Target, the DUF3139 domain-containing protein from Exiguobacterium: MHKRPLHNVLTVLGMMAVFCLGWWVWYVLNGSEAAEQRAVRAAETYVDTTYPEMELVVTDVTYLSLYDAKYYVLFASPSHVEAELWVRVTRAGDVVDDNIGDVANVSRSLDRRDAFD

Starting binder, a nanobody (VHH): QVQLQESGGGLVQAGGSLRLSCAASGYTSSIKLIAWYRQAPGKEREFVAAITRRSFTLYADSVKGRFTISRDNAKNTVYLQMNSLKPEDTAVYYCAAQAEGEYYNVHYWGQGTQVTVSS

A model of the two together, with the target as the first chain:
């Protein structure tokens, strides 16, 4: 009763590997409330710093496990009501990119045109 | 338990249009997102477009301005309107769903529908 047979140890290690892989697959397929909140805070800080003039407000957050396993934090701006604005954030809370820059650049260009006229 | 059925594929000349349909059945209230993917022979499956339950839409750069994803909630059906088709759009198009299970997200895939765009 002092040692497990070698095949019992290998069986246990194999079962642990399958469990860890299953847990990792489950983790990637699912978001978590902590990761979601982290993504929202990161996106809010990012837009407040990067696009302060647009007065962006979070309207939704979606985890796209089927696509890239990232959080898409959706925003609304009073001046761009029709635009679908988003910031893409990793589970760790790192901002990847956004589509807001294109909208903001067009808005700044229109403001400059009006000022010249 | 969700089943997805694609339809609307076929042969069309370059510059033409097609509309693909993805009809969902079963426990459709669990669906958070429906997406279209495509796979050409010898290539990896690639993302085309997606629509969420709240109608947020996302498009691959290669199809923006040409393809439109939409849905009819009464019919539990998502559409992909494909305009200005090019020969490089030739592929098998798959409908996929991201659904919320009791404890985890589940992915469902349709069988695929062939789209062929001739020069």
């Amino acid at each position: 009763m002092h040692k497990r047979p070698l095949h019992n140890v290998l069986t246990v290690l194999g079962m642990m590997a399958v469990f860890c892989l299953g847990w990792w697959v489950w983790y990637v397929l699912n978001g978590s409330e902590a990761a979601e909140q982290r993504a929202v805070r990161a996106a809010e800080t990012y837009v407040d710093t990067t696009y302060p003039e647009m007065e962006l407000v979070v309207t939704d957050v979606t985890y796209l496990s089927l696509y890239d396993a990232k959080y898409y934090v959706l925003f609304a701006s009073p001046s761009h009501v029709e635009a679908e604005l988003w910031v893409r954030v990793t589970r760790a809370g790192d901002v990847v990119d956004d589509n807001i820059g294109d909208v903001a650049n067009v808005s700044r260009s229109l403001d400059r045109r009006d000022a010249f006229d | 338990q969700v089943q997805l059925q694609e339809s609307g594929g076929g042969l069309v000349q370059a510059g033409g249009s097609l509309r693909l349909s993805c009809a969902a059945s079963g426990y459709t209230s669990s669906i958070k997102l429906i997406a279209w993917y495509r796979q050409a022979p010898g290539k990896e499956r690639e993302f085309v477009a997606a629509i969420t339950r709240r109608s947020f839409t996302l498009y691959a750069d290669s199809v923006k301005g040409r393809f439109t994803i939409s849905r009819d909630n009464a019919k539990n059906t998502v559409y992909l309107q494909m305009n200005s088709l090019k020969p490089e759009d030739t592929a098998v198009y798959y409908c996929a769903a991201q659904a919320e299970g009791e404890y985890y997200n589940v992915h469902y895939w349709g069988q695929g529908t062939q789209v062929t765009v001739s020069s």

The site on the target combines a strand surface, including Asp60, Thr62, Tyr63, Leu64, Tyr72, Leu74 and Trp86, with loop residues Ser65, Leu66, Tyr67 and Glu84. In the starting binder, CDR2 lies against the strands and Tyr67, while CDR1, CDR3 and framework residues gather around target Leu66. CDR3 also reaches target Trp26, Leu29 and Asn30. Numbering is sequential along each chain and follows no antibody scheme. All structures and binding effects here are predictions, and none has been measured.

The first design carries Ala96Phe/Gln98Ile in CDR3, and computed binding goes down. In the starting design, Ala96 rests against target Leu66, while Gln98 hydrogen-bonds to the target backbone at Tyr63, Ser65 and Leu66 and to the Ser65 side chain. The variant has no reliable modelled pose. Isoleucine cannot make those bonds and phenylalanine may crowd Leu66, but the two effects cannot be separated.

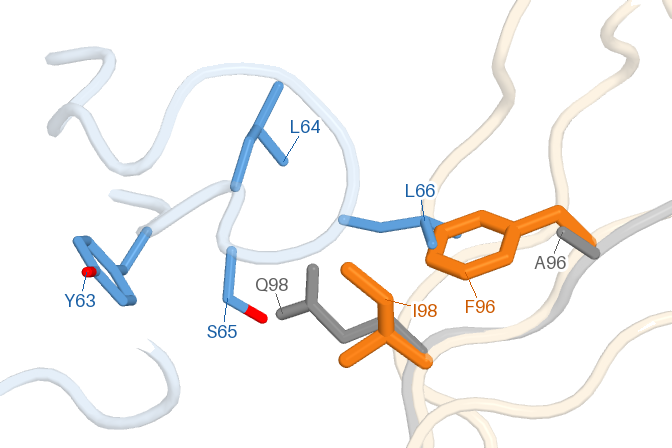
Ala96Phe/Gln98Ile overlaid on the earlier pose beside target Tyr63 to Leu66, with old side chains gray, new ones orange and target residues blue. These views use one predicted model apiece and draw its polar contacts as dashes; only those that persist from model to model count as bonds in the text.

With Leu33Phe in CDR1 of the starting design, predicted affinity falls. The leucine touches target Leu64 and Leu66, whereas the phenylalanine variant cannot be placed with confidence. Both side chains are hydrophobic, so the likely difficulty is fitting a broad, rigid ring against those leucines.

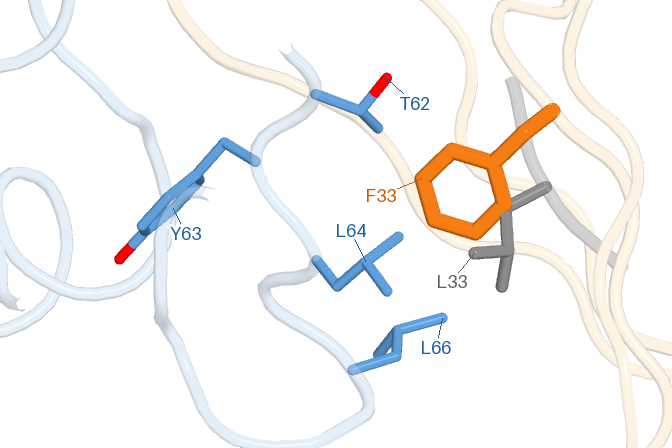
Leu33Phe with target Thr62, Tyr63, Leu64 and Leu66.

Gln98Tyr is tried alone, and computed binding goes down from the start. No dependable pose emerges. Tyrosine can hydrogen-bond, but its hydroxyl sits at the far end of a ring and probably cannot stand in for an amide that both donates and accepts bonds along the target backbone.

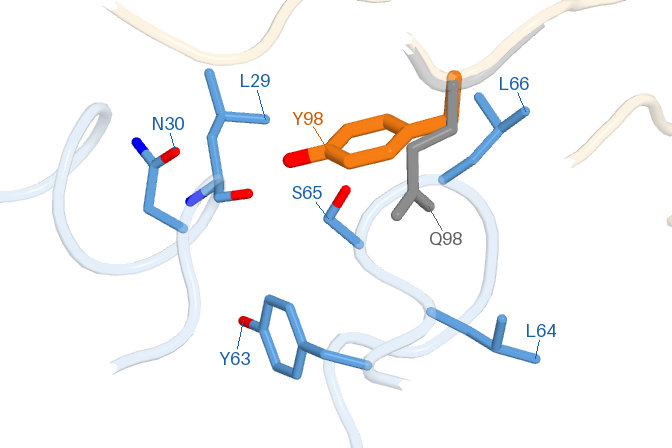
Gln98Tyr overlaid on the earlier pose, with target Leu29, Asn30 and Tyr63 to Leu66.

Tyr104Phe in CDR3 leaves predicted affinity about the same. Either ring lies against target Trp26, which suggests that the hydroxyl contributes little. The starting design remains the best design so far.

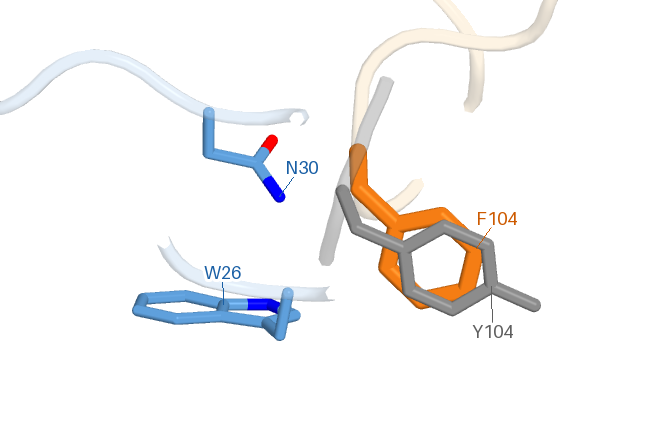
Tyr104Phe beside target Trp26 and Asn30.

For Gln98Lys/His107Asp, predicted affinity falls. Binder His107 ordinarily works alongside Gln98 in CDR3, hydrogen-bonding to target Ser65 and leaning on Ser65 and Leu66. The variant's placement is uncertain, but charged groups may be costly to bury against this uncharged loop. Neither mutation is kept.

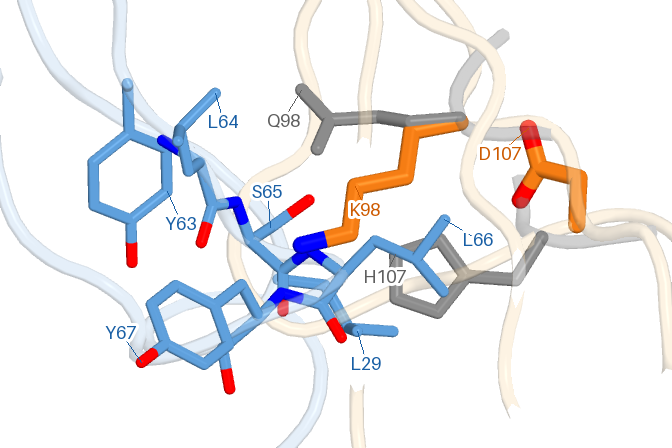
Gln98Lys/His107Asp overlaid on the earlier pose, with target Leu29 and Tyr63 to Tyr67.

Phe56Trp/Leu58Phe enlarges two CDR2 side chains, and computed binding goes up. Trp56 keeps the old ring's contacts with target Tyr72, Leu74 and Trp86 and adds a hydrogen bond to Glu84, something an indole NH can offer and a phenyl ring cannot. Phe58 retains target Tyr67 and Tyr72 and also reaches Leu64. Nearby, binder Arg54 trades its packing against target Asp60 for Leu74 and gains a salt bridge to Glu84, while binder Thr57 loses its hydrogen bond to that glutamate. Either mutation could be responsible, and both enter the best design so far.

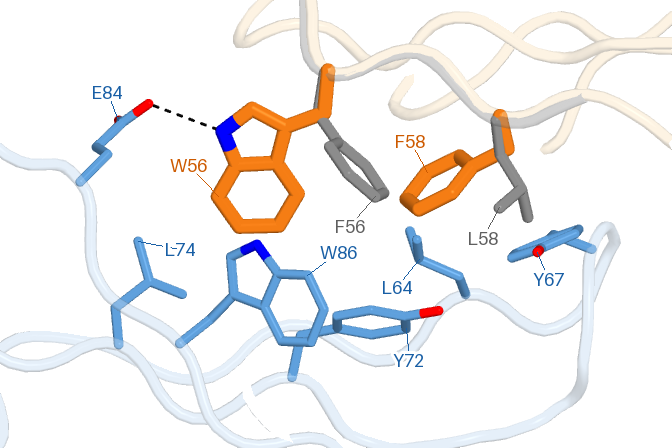
Phe56Trp/Leu58Phe among target Leu64, Tyr67, Tyr72, Leu74, Glu84 and Trp86.

On that background, predicted affinity rises with Ala50Ile/Phe58Leu. Ala50 in CDR2 has no consistent target contact, whereas the longer isoleucine reaches target Tyr67. The restored Leu58 touches target Tyr67, Tyr72 and Trp86 but leaves Leu64, which binder Trp56 now meets. Binder Leu33 also loses Leu64, and Arg54 gives up its contacts with target Leu74 and Glu84. The pair may distribute hydrophobic bulk more evenly over the site, though neither mutation is isolated. This becomes the best design so far, differing from the start by Ile50 and Trp56.

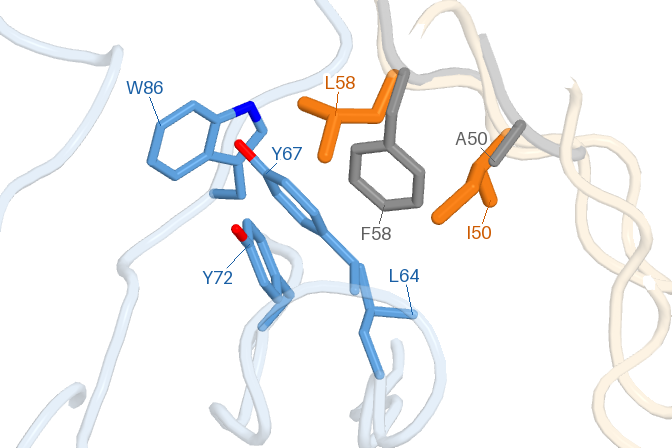
Ala50Ile/Phe58Leu with target Leu64, Tyr67, Tyr72 and Trp86.

When Ala35Met is added in CDR1, computed binding goes down sharply. Alanine only grazes target Leu66, and methionine makes fuller contact with it. However, binder Leu33 and Ala96 both lose Leu66, and Ile50 loses target Tyr67. The long side chain appears to take up room that Leu66 needs to settle among its other partners, so alanine stays.

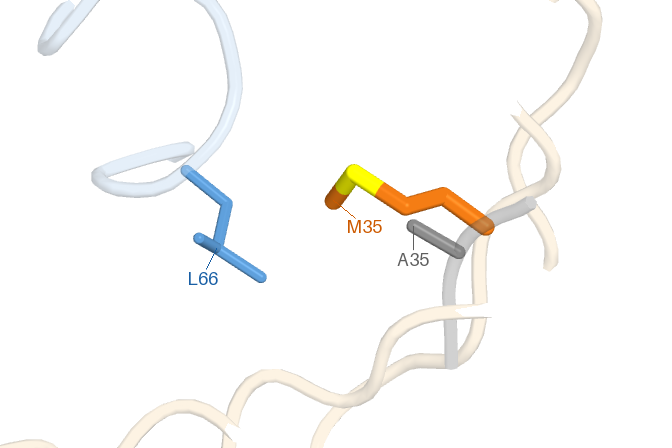
Ala35Met next to target Leu66.

With Tyr104Asp, predicted affinity rises. The ring's contact with target Trp26 disappears, aspartate finds no lasting partner, and the backbone of binder Asn105 loses its hydrogen bond to target Asn30. These losses do not explain the gain, although they suggest that the Trp26 contact is dispensable. Asp104 joins Ile50 and Trp56 in the best design so far.

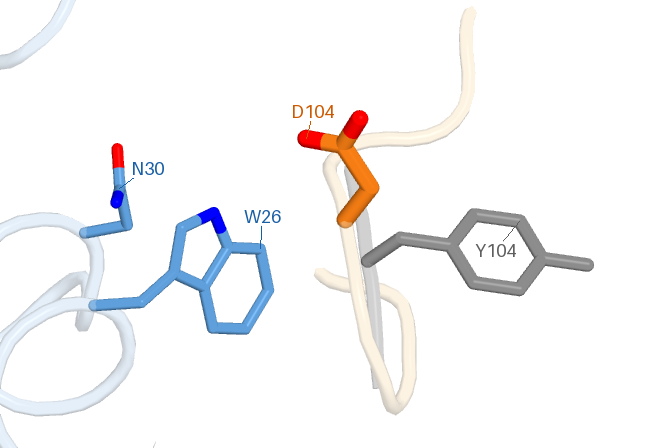
Tyr104Asp with target Trp26 and Asn30.

Trp56Ile follows, and predicted affinity falls steeply. In the best design so far, the tryptophan spreads across target Thr62, Leu64, Tyr72, Leu74, Glu84 and Trp86. With isoleucine, the binder has no trustworthy pose. A short, branched side chain presumably cannot cover a patch that suits a broad, flat ring.

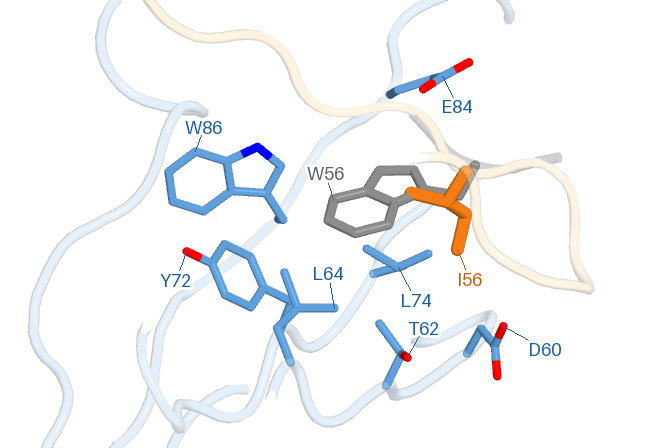
Trp56Ile overlaid on the earlier pose, with target Thr62, Leu64, Tyr72, Leu74, Glu84 and Trp86.

Computed binding goes down with Thr57Tyr in CDR2. Threonine and tyrosine each only brush target Glu84, so the added ring gains no real contact, while neighboring binder Trp56 loses target Thr62. Replacing the beta-branched threonine may subtly change how the tryptophan is presented.

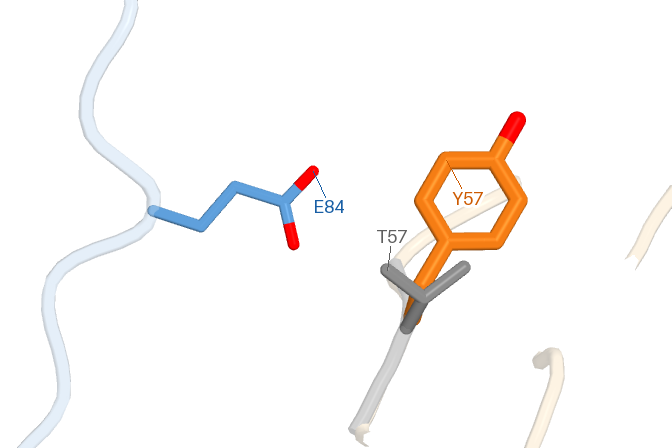
Thr57Tyr near target Glu84.

Trp56Tyr exchanges one aromatic residue for another, and computed binding goes down by a wide margin. The tryptophan's broad coverage around target Tyr72, Leu74 and Trp86 gives way to a complex too uncertain to interpret. A ring and a hydrogen-bond donor are apparently not enough, which points to the size and shape of the indole.

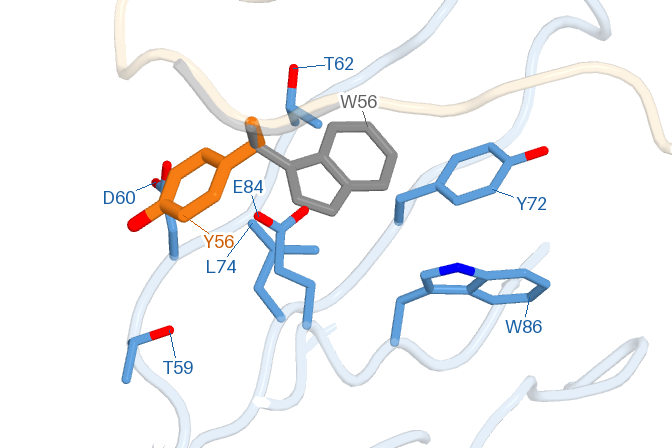
Trp56Tyr overlaid on the earlier pose, with target Asp60, Thr62, Tyr72, Leu74, Glu84 and Trp86.

The design with Gln98Glu/His107Asp shows a large fall in predicted affinity. Glu98 still hydrogen-bonds to target Ser65 and touches Leu66, but the bonds to the target backbone are gone. Asp107 keeps only Leu66, and binder Ala96 and Asn105 lose target Leu66 and Ser65, respectively. Glutamate has the shape of glutamine without its NH2 donor, so it cannot satisfy backbone carbonyls. That loss, the removal of the histidine and repulsion between the new carboxylates may all contribute.

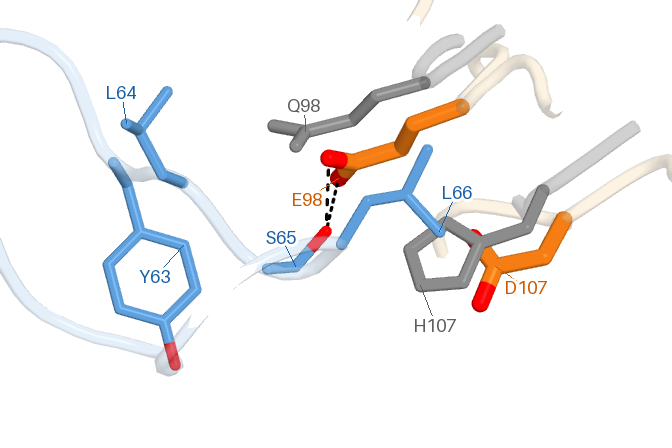
Gln98Glu/His107Asp along target Tyr63, Leu64, Ser65 and Leu66.

With Ile50Tyr/Ala96Val, computed binding goes down markedly. In the best design so far, Ile50 now sits against target Leu64, and Ala96 against Leu66. The variant yields no convincing pose. Both mutations add bulk at existing contacts, so crowding is plausible at either position.

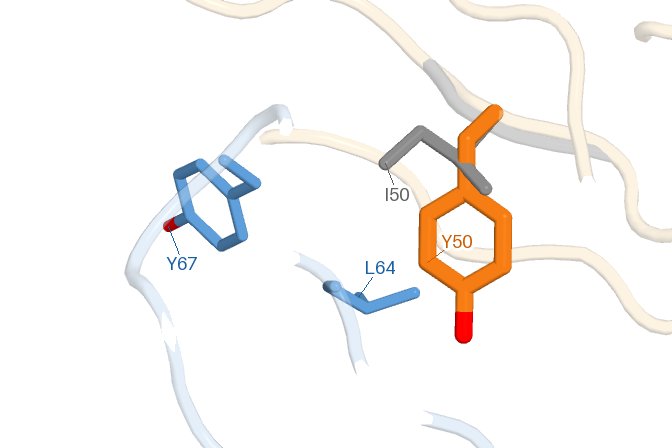
Ile50Tyr overlaid on the earlier pose, with target Leu64 and Tyr67.

Ala97Ile/His107Phe makes CDR3 more hydrophobic, and predicted affinity falls a long way. Before the change, Ala97 is only marginally in touch with target Leu66, while His107 hydrogen-bonds to Ser65. The new contacts cannot be read because the binder's position is unresolved. Phenylalanine cannot supply that bond, and isoleucine may disturb the base of the CDR3 loop.

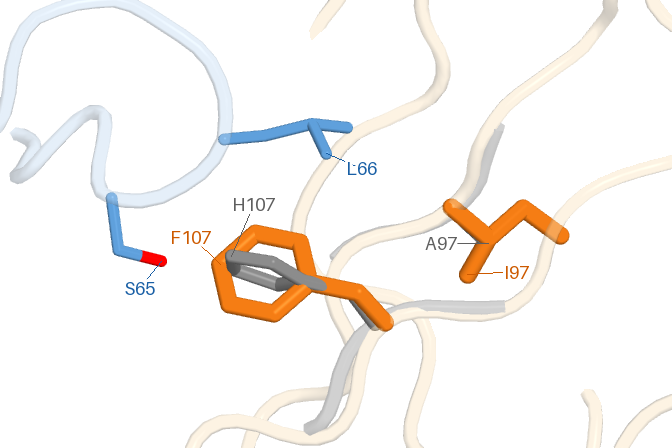
Ala97Ile/His107Phe overlaid on the earlier pose, with target Ser65 and Leu66.

Computed binding goes down sharply for Leu58Asp/Asn105Asp. Asp58 touches and hydrogen-bonds to target Tyr67 but gives up the leucine's contacts with Tyr72 and Trp86. In CDR3, Asp105 leaves target Ser65 and only skims Tyr63. Binder Trp56 loses target Thr62 and Leu74 while gaining Tyr67, and binder Leu33 replaces Ile50 against target Leu64. A carboxylate probably suits this aromatic patch poorly, though the mutation at 105 may share the cost.

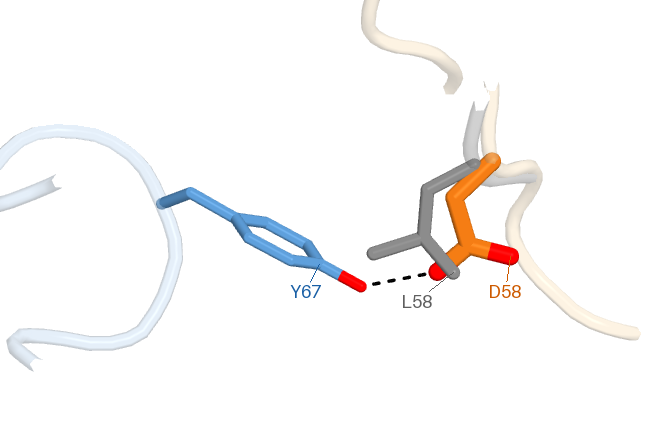
Leu58Asp beside target Tyr67.

In the design carrying Ile50Pro/His107Phe, predicted affinity falls. Pro50 still meets target Leu64, and Phe107 contacts target Leu29 and Leu66 but loses Ser65. Binder Tyr37 gains packing against Leu66, and Asn105 regains hydrogen bonds to target Leu29 and Asn30. Meanwhile, binder Leu33 and Ala96 part from Leu66, and Leu58 from target Tyr67. The new contacts seem not to repay these losses, and proline may also strain the binder's backbone.

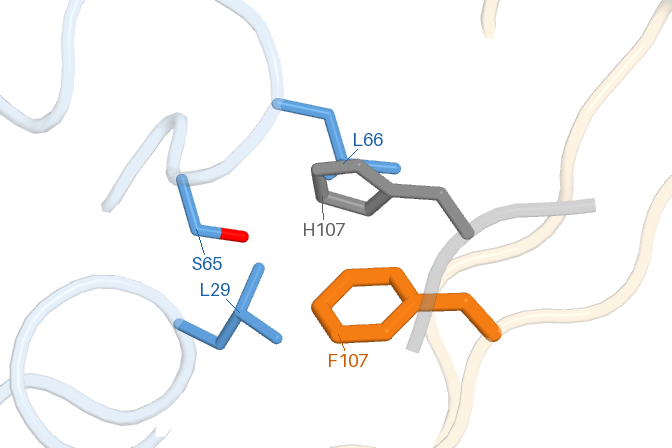
His107Phe with target Leu29, Ser65 and Leu66.

Leu58Ile/Ala97Met brings a steep fall in predicted affinity. Ile58 holds target Tyr67 and Tyr72 but misses Trp86, and Met97 hardly reaches Leu66 despite its length. Binder Ile50, Trp56 and Asn105 lose target Leu64, Thr62 and Ser65, respectively, while binder Leu33 picks up Leu64 and the Asn105 backbone bonds to target Asn30. Altered branching at 58 or extra bulk at 97 could shift the fit, and neither mutation is kept.

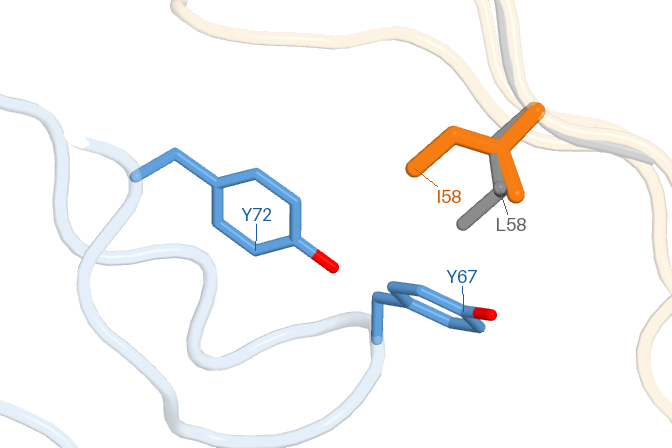
Leu58Ile beside target Tyr67 and Tyr72.

The best design overall carries Ala50Ile/Phe56Trp/Tyr104Asp. Its predicted affinity is far above that of the start, and its interface is modelled with moderate confidence.

Final sequence: QVQLQESGGGLVQAGGSLRLSCAASGYTSSIKLIAWYRQAPGKEREFVAIITRRSWTLYADSVKGRFTISRDNAKNTVYLQMNSLKPEDTAVYYCAAQAEGEYDNVHYWGQGTQVTVSS

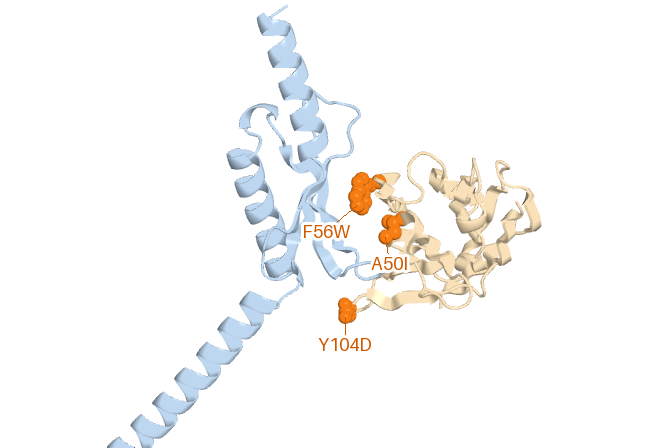
The whole final complex, with the target pale blue, the binder pale orange and the side chains from Ala50Ile/Phe56Trp/Tyr104Asp as orange spheres.

Against the target's strand surface, the predictions favor tryptophan at binder position 56, where neither isoleucine nor tyrosine substitutes. Medium-sized aliphatic side chains support it, Ile50 near target Leu64 and Leu58 against Tyr67, Tyr72 and Trp86, although the evidence for these comes from paired mutations. Threonine is preferred to tyrosine at binder position 57. At 104, aspartate is preferred to an aromatic ring, even though it gives up target Trp26.

Around target Ser65 and Leu66, the predictions favor neutral hydrogen-bonding side chains, binder Gln98 and His107, together with a hydrophobic surround in which Leu33 and the small Ala35 and Ala96 leave room for Leu66. They argue against enlarging that surround, placing charges at 98 and 107, or removing the amide at 98. A mutation that adds a contact of its own can still lower computed binding when its neighbors lose theirs.